Interviewer: The target is integration host factor subunit beta from Verrucomicrobiota: MNPANKDKSTVTKRDLASRVRIALKPEVKLQQAQVAEVITHTLDAIRDALVNGNTVELRNFGVFKIEIRKERVGRNPKNPGVDIRIPARKVVKFRSGKEMKNQLDSADFSPSDDSPASGSGIDGV

The starting minibinder is: SSSAEEIAKEMLSAFGEEMERLNERAEEAADDDDEESTIEATLEALRSFFESALERMGAEAFLRFLLSLFDDS

The predicted pose of the binder on its target:
């Protein structure tokens, strides 16, 4: 575990939050272009973190993690007797937050609390 | 508001399923340029998620949602 990596990730999240707070200021009219810039900056920060092998945790959303797949050997049936090397590579793993599932289970989707039909028409005409 | 939060939760569930498919592809094949391709595919999925959320929630609710992701204490 590298303390410097933790400090850098915290600073990056703080910078992103600052950008969002600026876009939310009352004097800033929320135009599509300004919001698109916030999205782009957020994606660029996530890209940079993943490229550097850092874990990206987004609260209430999930965690992106780089994992290394080791080199392995496969066989191609069309070329018997020749092994194919599948080189080591990085992949992105995402794990959604379990807190989100609990919130959905306790959401207010009342299973059947629609009022009973008020079918006693008052003097329907 | 709670309606925007419910929309985000639905979209997060669908995003998680999409990421699971991407992970399965990355594990099964020595496809094209795996490292950069996997990161780019992840970012494109996330961009699509953010753009859909923006369209469905509106700008102010979406930005508050983004702020909540950064856990700035």
């Amino acid at each position: 575990m590298n303390p410097a990596n933790k400090d850098k990730s915290t600073v990056t999240k703080r910078d992103l939050a600052s950008r969002v707070r600026i876009a939310l200021k009352p004097e800033v009219k929320l135009q599509q272009a300004q919001v698109a810039e916030v999205i782009t900056h957020t994606l660029d920060a996530i890209r940079d973190a993943l490229v550097n092998g850092n874990t990206v945790e987004l609260r209430n959303f999930g965690v992106f993690k780089i994992e290394i797949r080791k080199e392995r050997v496969g066989r191609n049936p069309k070329n018997p007797g020749v092994d194919i090397r599948i080189p080591a590579r990085k992949v992105v793993k995402f794990r959604s937050g379990k807190e989100m599932k609990n919130q959905l289970d306790s959401a207010d989707f009342s299973p059947s609390d629609d009022s009973p039909a008020s079918g006693s028409g008052i003097d329907g005409v | 508001s709670s309606s925007a939060e419910e929309i985000a939760k639905e979209m997060l569930s669908a995003f998680g399923e999409e990421m699971e498919r991407l992970n399965e592809r990355a594990e099964e094949a020595a496809d094209d340029d795996d490292e950069e391709s996997t990161i780019e595919a992840t970012l494109e999925a996330l961009r699509s998620f953010f753009e859909s959320a923006l369209e469905r929630m509106g700008a102010e609710a979406f930005l508050r949602f983004l702020l909540s992701l950064f856990d700035d204490s």

Designer: Every structure and every effect on binding here comes from computation, not experiment.

Interviewer: What happens with E6D and D72R?

Designer: Predicted affinity holds steady. Binder position 6, in helix 1, makes no lasting contact either way, and the new loop residue Arg72 only grazes the target's Thr10 and Arg59.

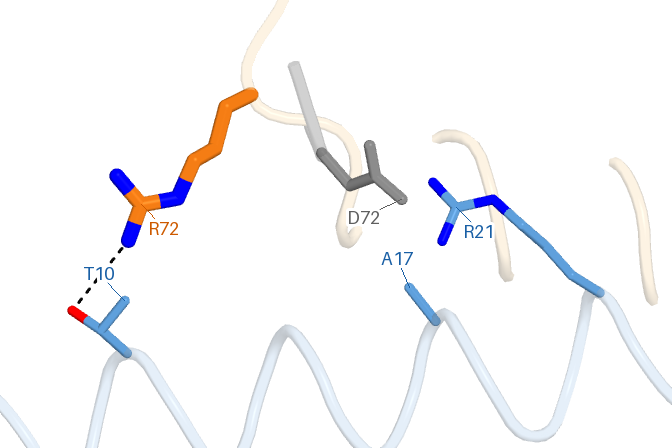
D72R near target Thr10, Ala17 and Arg21, with the old side chain gray, the new one orange and target residues blue. Here and below, any dashes link polar atoms that lie close in one sampled model; the text counts only contacts that most of the models share.

Interviewer: And R64F with L69N, in helix 3?

Designer: Computed binding goes down. Phe64 loses the arginine's contact with target Leu24. Leu69 packs against target Leu58 and Phe61 and forms a backbone hydrogen bond with Arg59, whereas polar Asn69 only meets Asn60. Either mutation could be responsible.

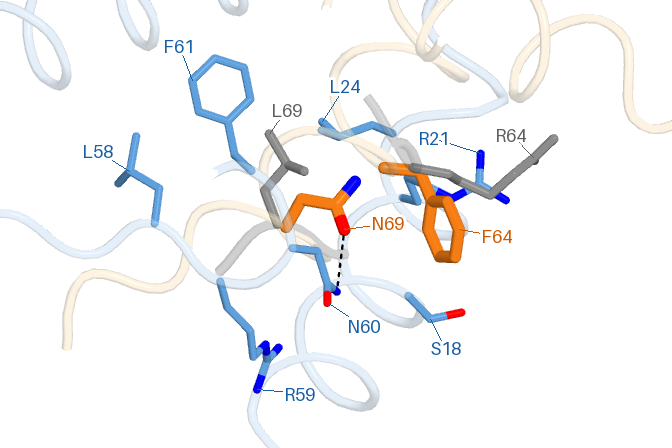
L69N and R64F with target Leu24, Leu58, Asn60 and Phe61.

Interviewer: What about E40N with L69D?

Designer: A large predicted loss. In helix 2, a salt bridge to target Arg47 becomes a hydrogen bond, while Asp69 abandons the target's Leu58 and Phe61. A charge probably suits that greasy patch poorly, though both mutations may contribute.

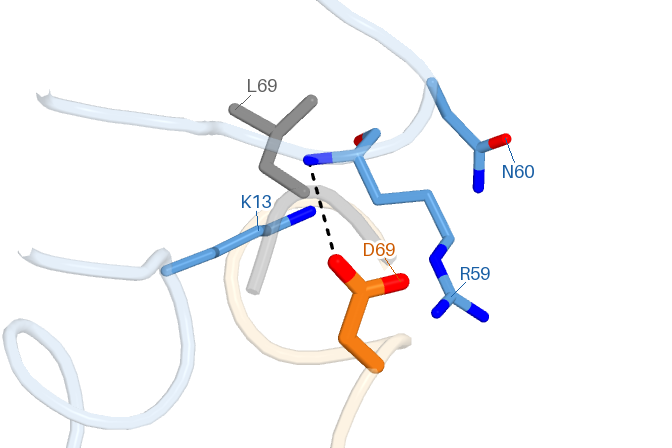
L69D near target Lys13, Arg59 and Asn60, with the old binder laid onto the new pose.

Interviewer: How do G16Y and T38Q fare?

Designer: Predicted affinity rises, making this mutant the incumbent. In helix 1, Gly16 hardly reaches target Phe94, but Tyr16 lies against Phe94, Ser96, Met100 and Leu104 and hydrogen-bonds to the target's Phe61 backbone. In helix 2, Gln38 keeps threonine's packing on target Val91 and Val92 and adds a hydrogen bond to the Val92 backbone. Both plausibly help by reaching farther.

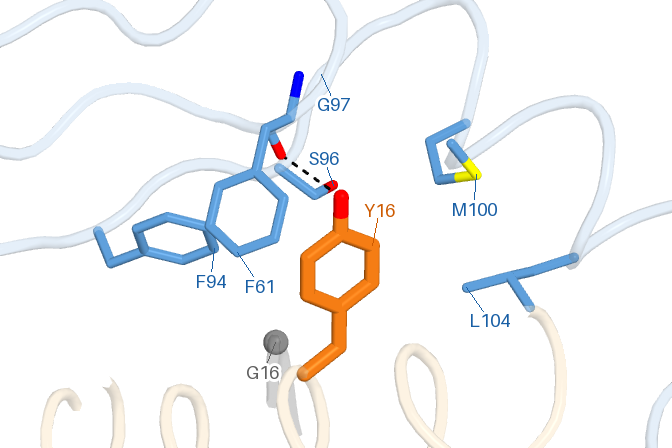
G16Y with target Phe61, Phe94, Ser96, Met100 and Leu104.

Interviewer: What do A26F and S73Q do on top of that?

Designer: Computed binding goes up, and both are carried forward. Position 26, in helix 1, keeps its backbone hydrogen bond to target Arg89, while its packing moves from Val91 to Val92. At the binder's tail, Gln73 brushes target Arg21. The ring may cover more hydrophobic surface, but some contacts disappear elsewhere, so the cause is uncertain.

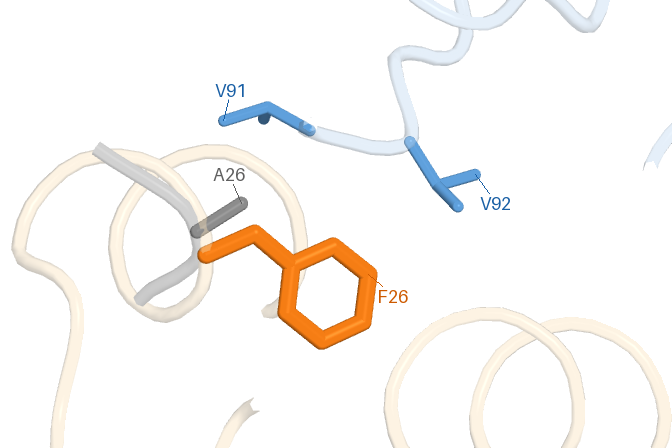
A26F with target Val91 and Val92.

Interviewer: What about E5A and L12V in helix 1?

Designer: No real change in predicted affinity. Ala5 picks up target Phe109, and Val12 rests on Met100 where leucine meets Phe61. The incumbent stays.

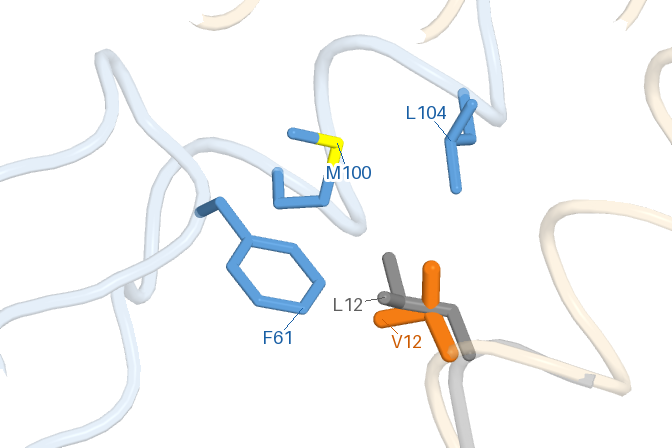
L12V with target Phe61, Met100 and Leu104.

Interviewer: And K9A with L69I?

Designer: Computed binding stays level. Binder position 9 has no stable contact before or after. Ile69 loses target Leu58 but keeps Phe61, suggesting that a similar aliphatic side chain can serve.

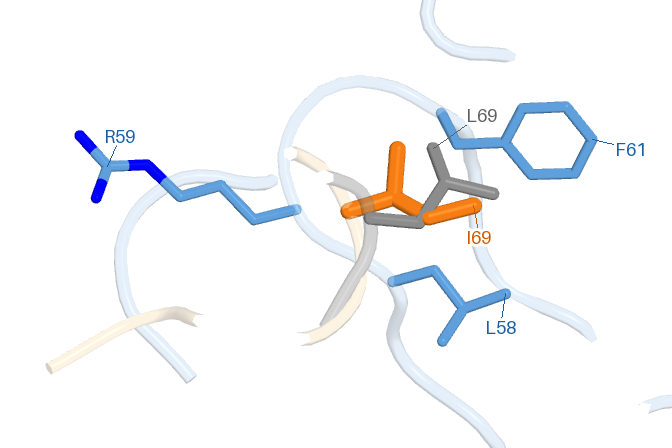
L69I with target Leu58, Arg59 and Phe61.

Interviewer: How about L66H and S68L in helix 3?

Designer: Predicted affinity falls. His66 trades leucine's packing on target Val20 for Val38 and a hydrogen bond to Thr42. Leu68, unlike serine, spreads over the target's Met100, Leu104 and Phe109, among others. The cost of burying a polar ring may outweigh these new contacts.

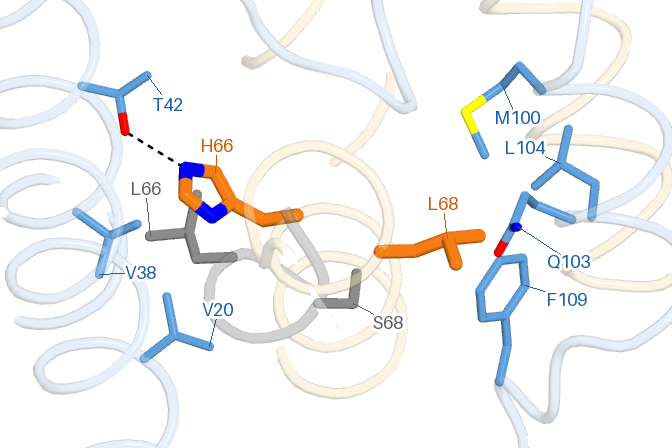
S68L and L66H with target Val20, Val38, Thr42, Met100, Leu104 and Phe109.

Interviewer: What does S13Y do with L69D?

Designer: It brings a predicted loss. Tyr13, in helix 1, gains target Phe109, but Asp69 holds no contact, giving up Leu58 and Phe61. That again points to position 69.

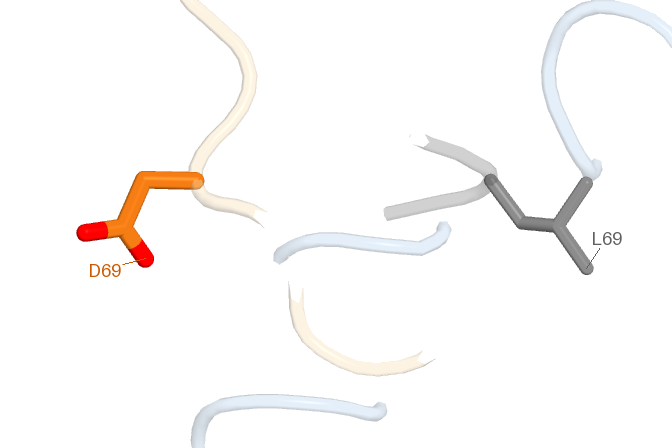
L69D, with the old binder laid onto the new pose and no target residue close enough to draw.

Interviewer: And A4P with D71L?

Designer: Predicted affinity is essentially unchanged. Binder position 4 stays clear of the target, and loop position 71 swaps a glancing contact with target Arg59 for equally light ones with Ala17 and Arg21.

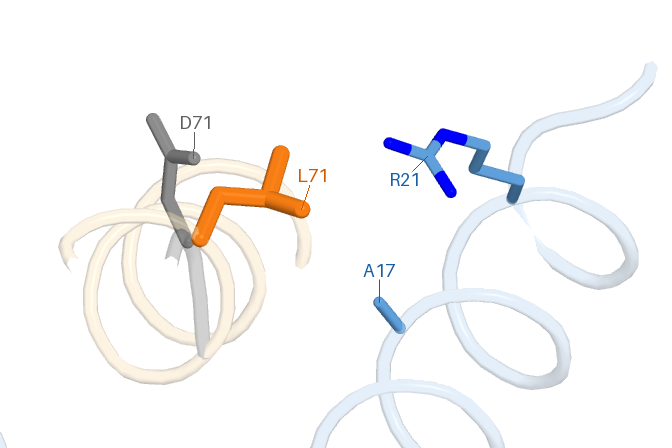
D71L with target Ala17 and Arg21.

Interviewer: What about E10T and E17K?

Designer: Neither a predicted gain nor a loss. These helix 1 positions form no lasting target contacts, which probably explains why even a charge reversal is tolerated.

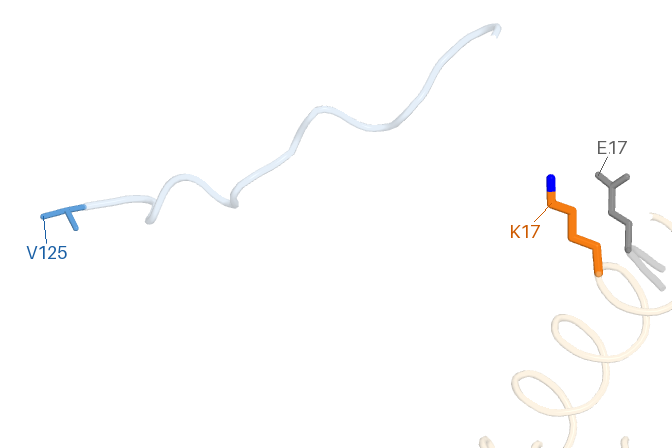
E17K with target Val125.

Interviewer: Suppose F50L accompanies L66H?

Designer: Computed binding goes down. Phe50, in helix 2, spans the target's Ile39, Thr42 and Leu43, while the smaller leucine reaches only Ile39. His66 again leaves target Val20 for Val38 and Thr42. Both mutants carrying it lose predicted affinity, but neither isolates it.

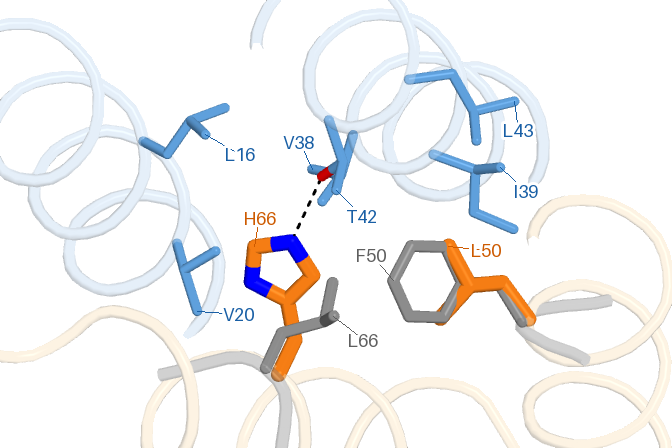
F50L and L66H with target Val20, Val38, Ile39, Thr42 and Leu43.

Interviewer: And F49W with F50E?

Designer: Predicted affinity falls sharply, and the complex cannot be modelled reliably, so the new contacts are unknown. In the incumbent, Phe49 meets target Phe61 and Phe50 covers a largely hydrophobic helix face. Extra bulk or a buried charge could disrupt that core.

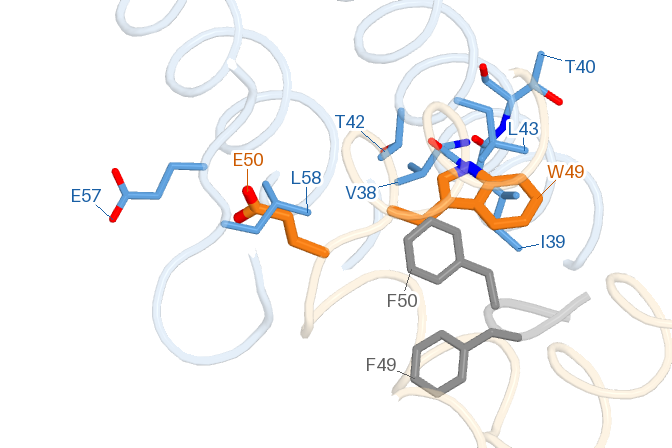
F50E and F49W laid onto the earlier design's pose, near target Ile39, Thr42, Leu43 and Leu58.

Interviewer: How do E10L and F15Y turn out?

Designer: As a predicted loss. Binder position 10 still touches nothing consistently, while Tyr15 loses phenylalanine's packing against target Phe61 and Phe94. The added hydroxyl may fit badly among those rings.

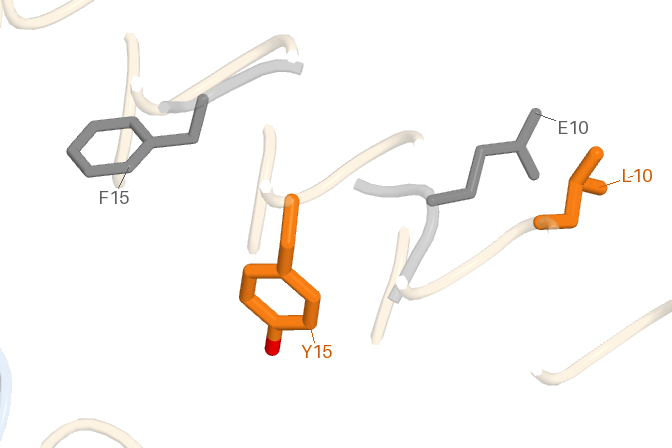
F15Y and E10L, with the old binder laid onto the new pose and no target residue close enough to draw.

Interviewer: What about Q38N and I39D in helix 2?

Designer: Computed binding drops. Gln38 hydrogen-bonds to the target backbone at Lys90 and Val92, but the shorter Asn38 keeps only Val92. Asp39 loses isoleucine's packing on target Leu50 and Val51, a surface that offers its charge no partner.

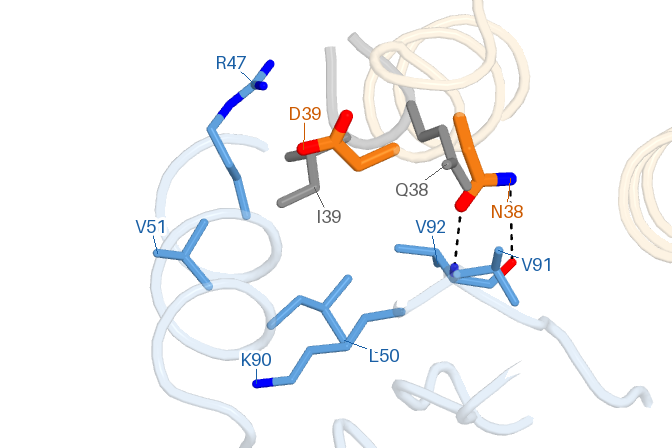
Q38N and I39D with target Leu50, Val51, Lys90 and Val92.

Interviewer: And R64S with L69Y?

Designer: Predicted affinity falls. Binder position 64 only skims target Leu24 either way. Tyr69 keeps target Phe61 but exchanges Leu58 for Asn60, so a bulky ring seems a poor substitute for leucine.

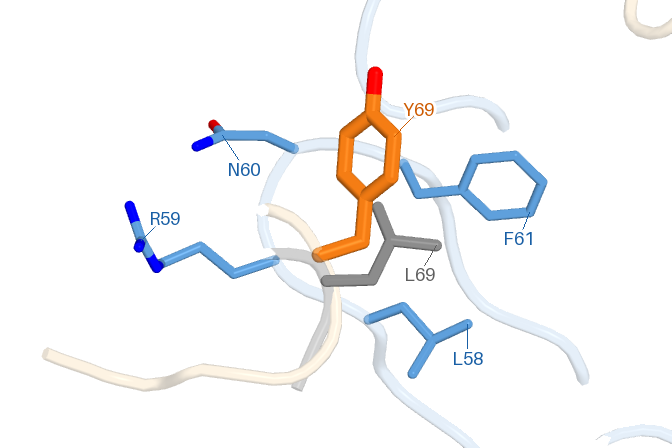
L69Y with target Leu58, Asn60 and Phe61.

Interviewer: What comes of E6L and F70W?

Designer: A predicted loss. Binder position 6 remains out of contact. In helix 3, Trp70 retains the target's Leu16, Thr42 and Leu58 and gains Lys13, but loses Ala17 and Val20. The indole may be too large to sit as phenylalanine does.

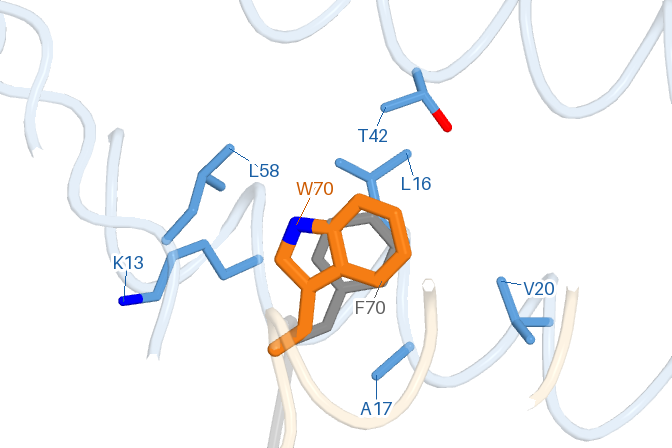
F70W with target Lys13, Leu16, Ala17, Val20, Thr42 and Leu58.

Interviewer: How about I39E with L69Y?

Designer: Computed binding goes down steeply, and the binder shifts position. Glu39 leaves target Leu50 and Val51 for Val92, while Tyr69 meets only Asn60, losing Leu58 and Phe61. Disturbing two separate hydrophobic anchors may explain the size of the drop.

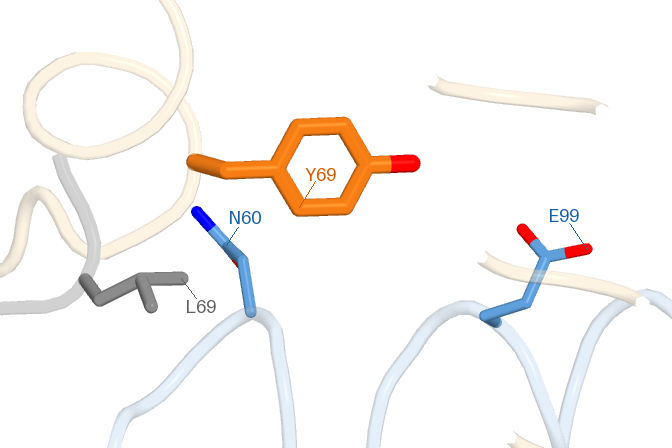
L69Y near target Asn60 and Glu99, with the old binder laid onto the new pose.

Interviewer: And E6K with L43F?

Designer: Predicted affinity falls. Lys6 forms no lasting contact. In helix 2, Phe43 keeps leucine's contacts with target Ile46 and Arg47 and adds Leu50. However, binder Asn23 and Gln38 lose hydrogen bonds to the target backbone at Phe94 and Lys90, so the larger ring may nudge the interface out of alignment.

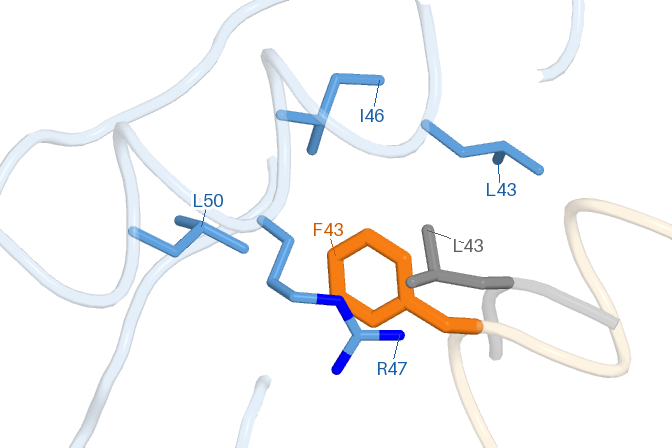
L43F with target Leu43, Ile46, Arg47 and Leu50.

Interviewer: Which design comes out best overall?

Designer: The one carrying G16Y, T38Q, A26F and S73Q, which has a confidently modelled interface and higher predicted affinity than the start: SSSAEEIAKEMLSAFYEEMERLNERFEEAADDDDEESQIEATLEALRSFFESALERMGAEAFLRFLLSLFDDQ

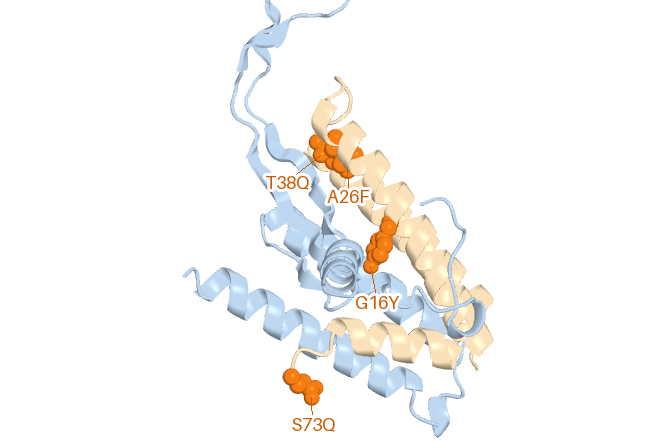
The final complex, with the target pale blue, the binder pale orange and side chains that differ from the start as orange spheres.

Interviewer: What does this target want from a binder?

Designer: The predictions favor hydrophobic packing from all three helices, supported by hydrogen bonds to the target's backbone. In helix 1, that means Phe15 and Tyr16 against target Phe61 and Phe94, and possibly Phe26 on Val92. Helix 2 does best with Gln38 reaching the backbone of target Lys90 and Val92, Ile39 on Leu50 and Val51, a leucine at 43, and phenylalanines at 49 and 50. Helix 3 favors Leu66 on target Val20, leucine or isoleucine at 69 against Phe61, and Phe70 by Leu16 and Leu58.

Because the mutations come in pairs, individual roles remain inferences. Still, the predictions argue against acids at binder positions 39, 50 and 69, polar groups at 15 and 66, and larger rings at 43, 69 and 70. Outlying positions such as 4, 10 and 17 appear tolerant of change, with no predicted gain from the substitutions tried.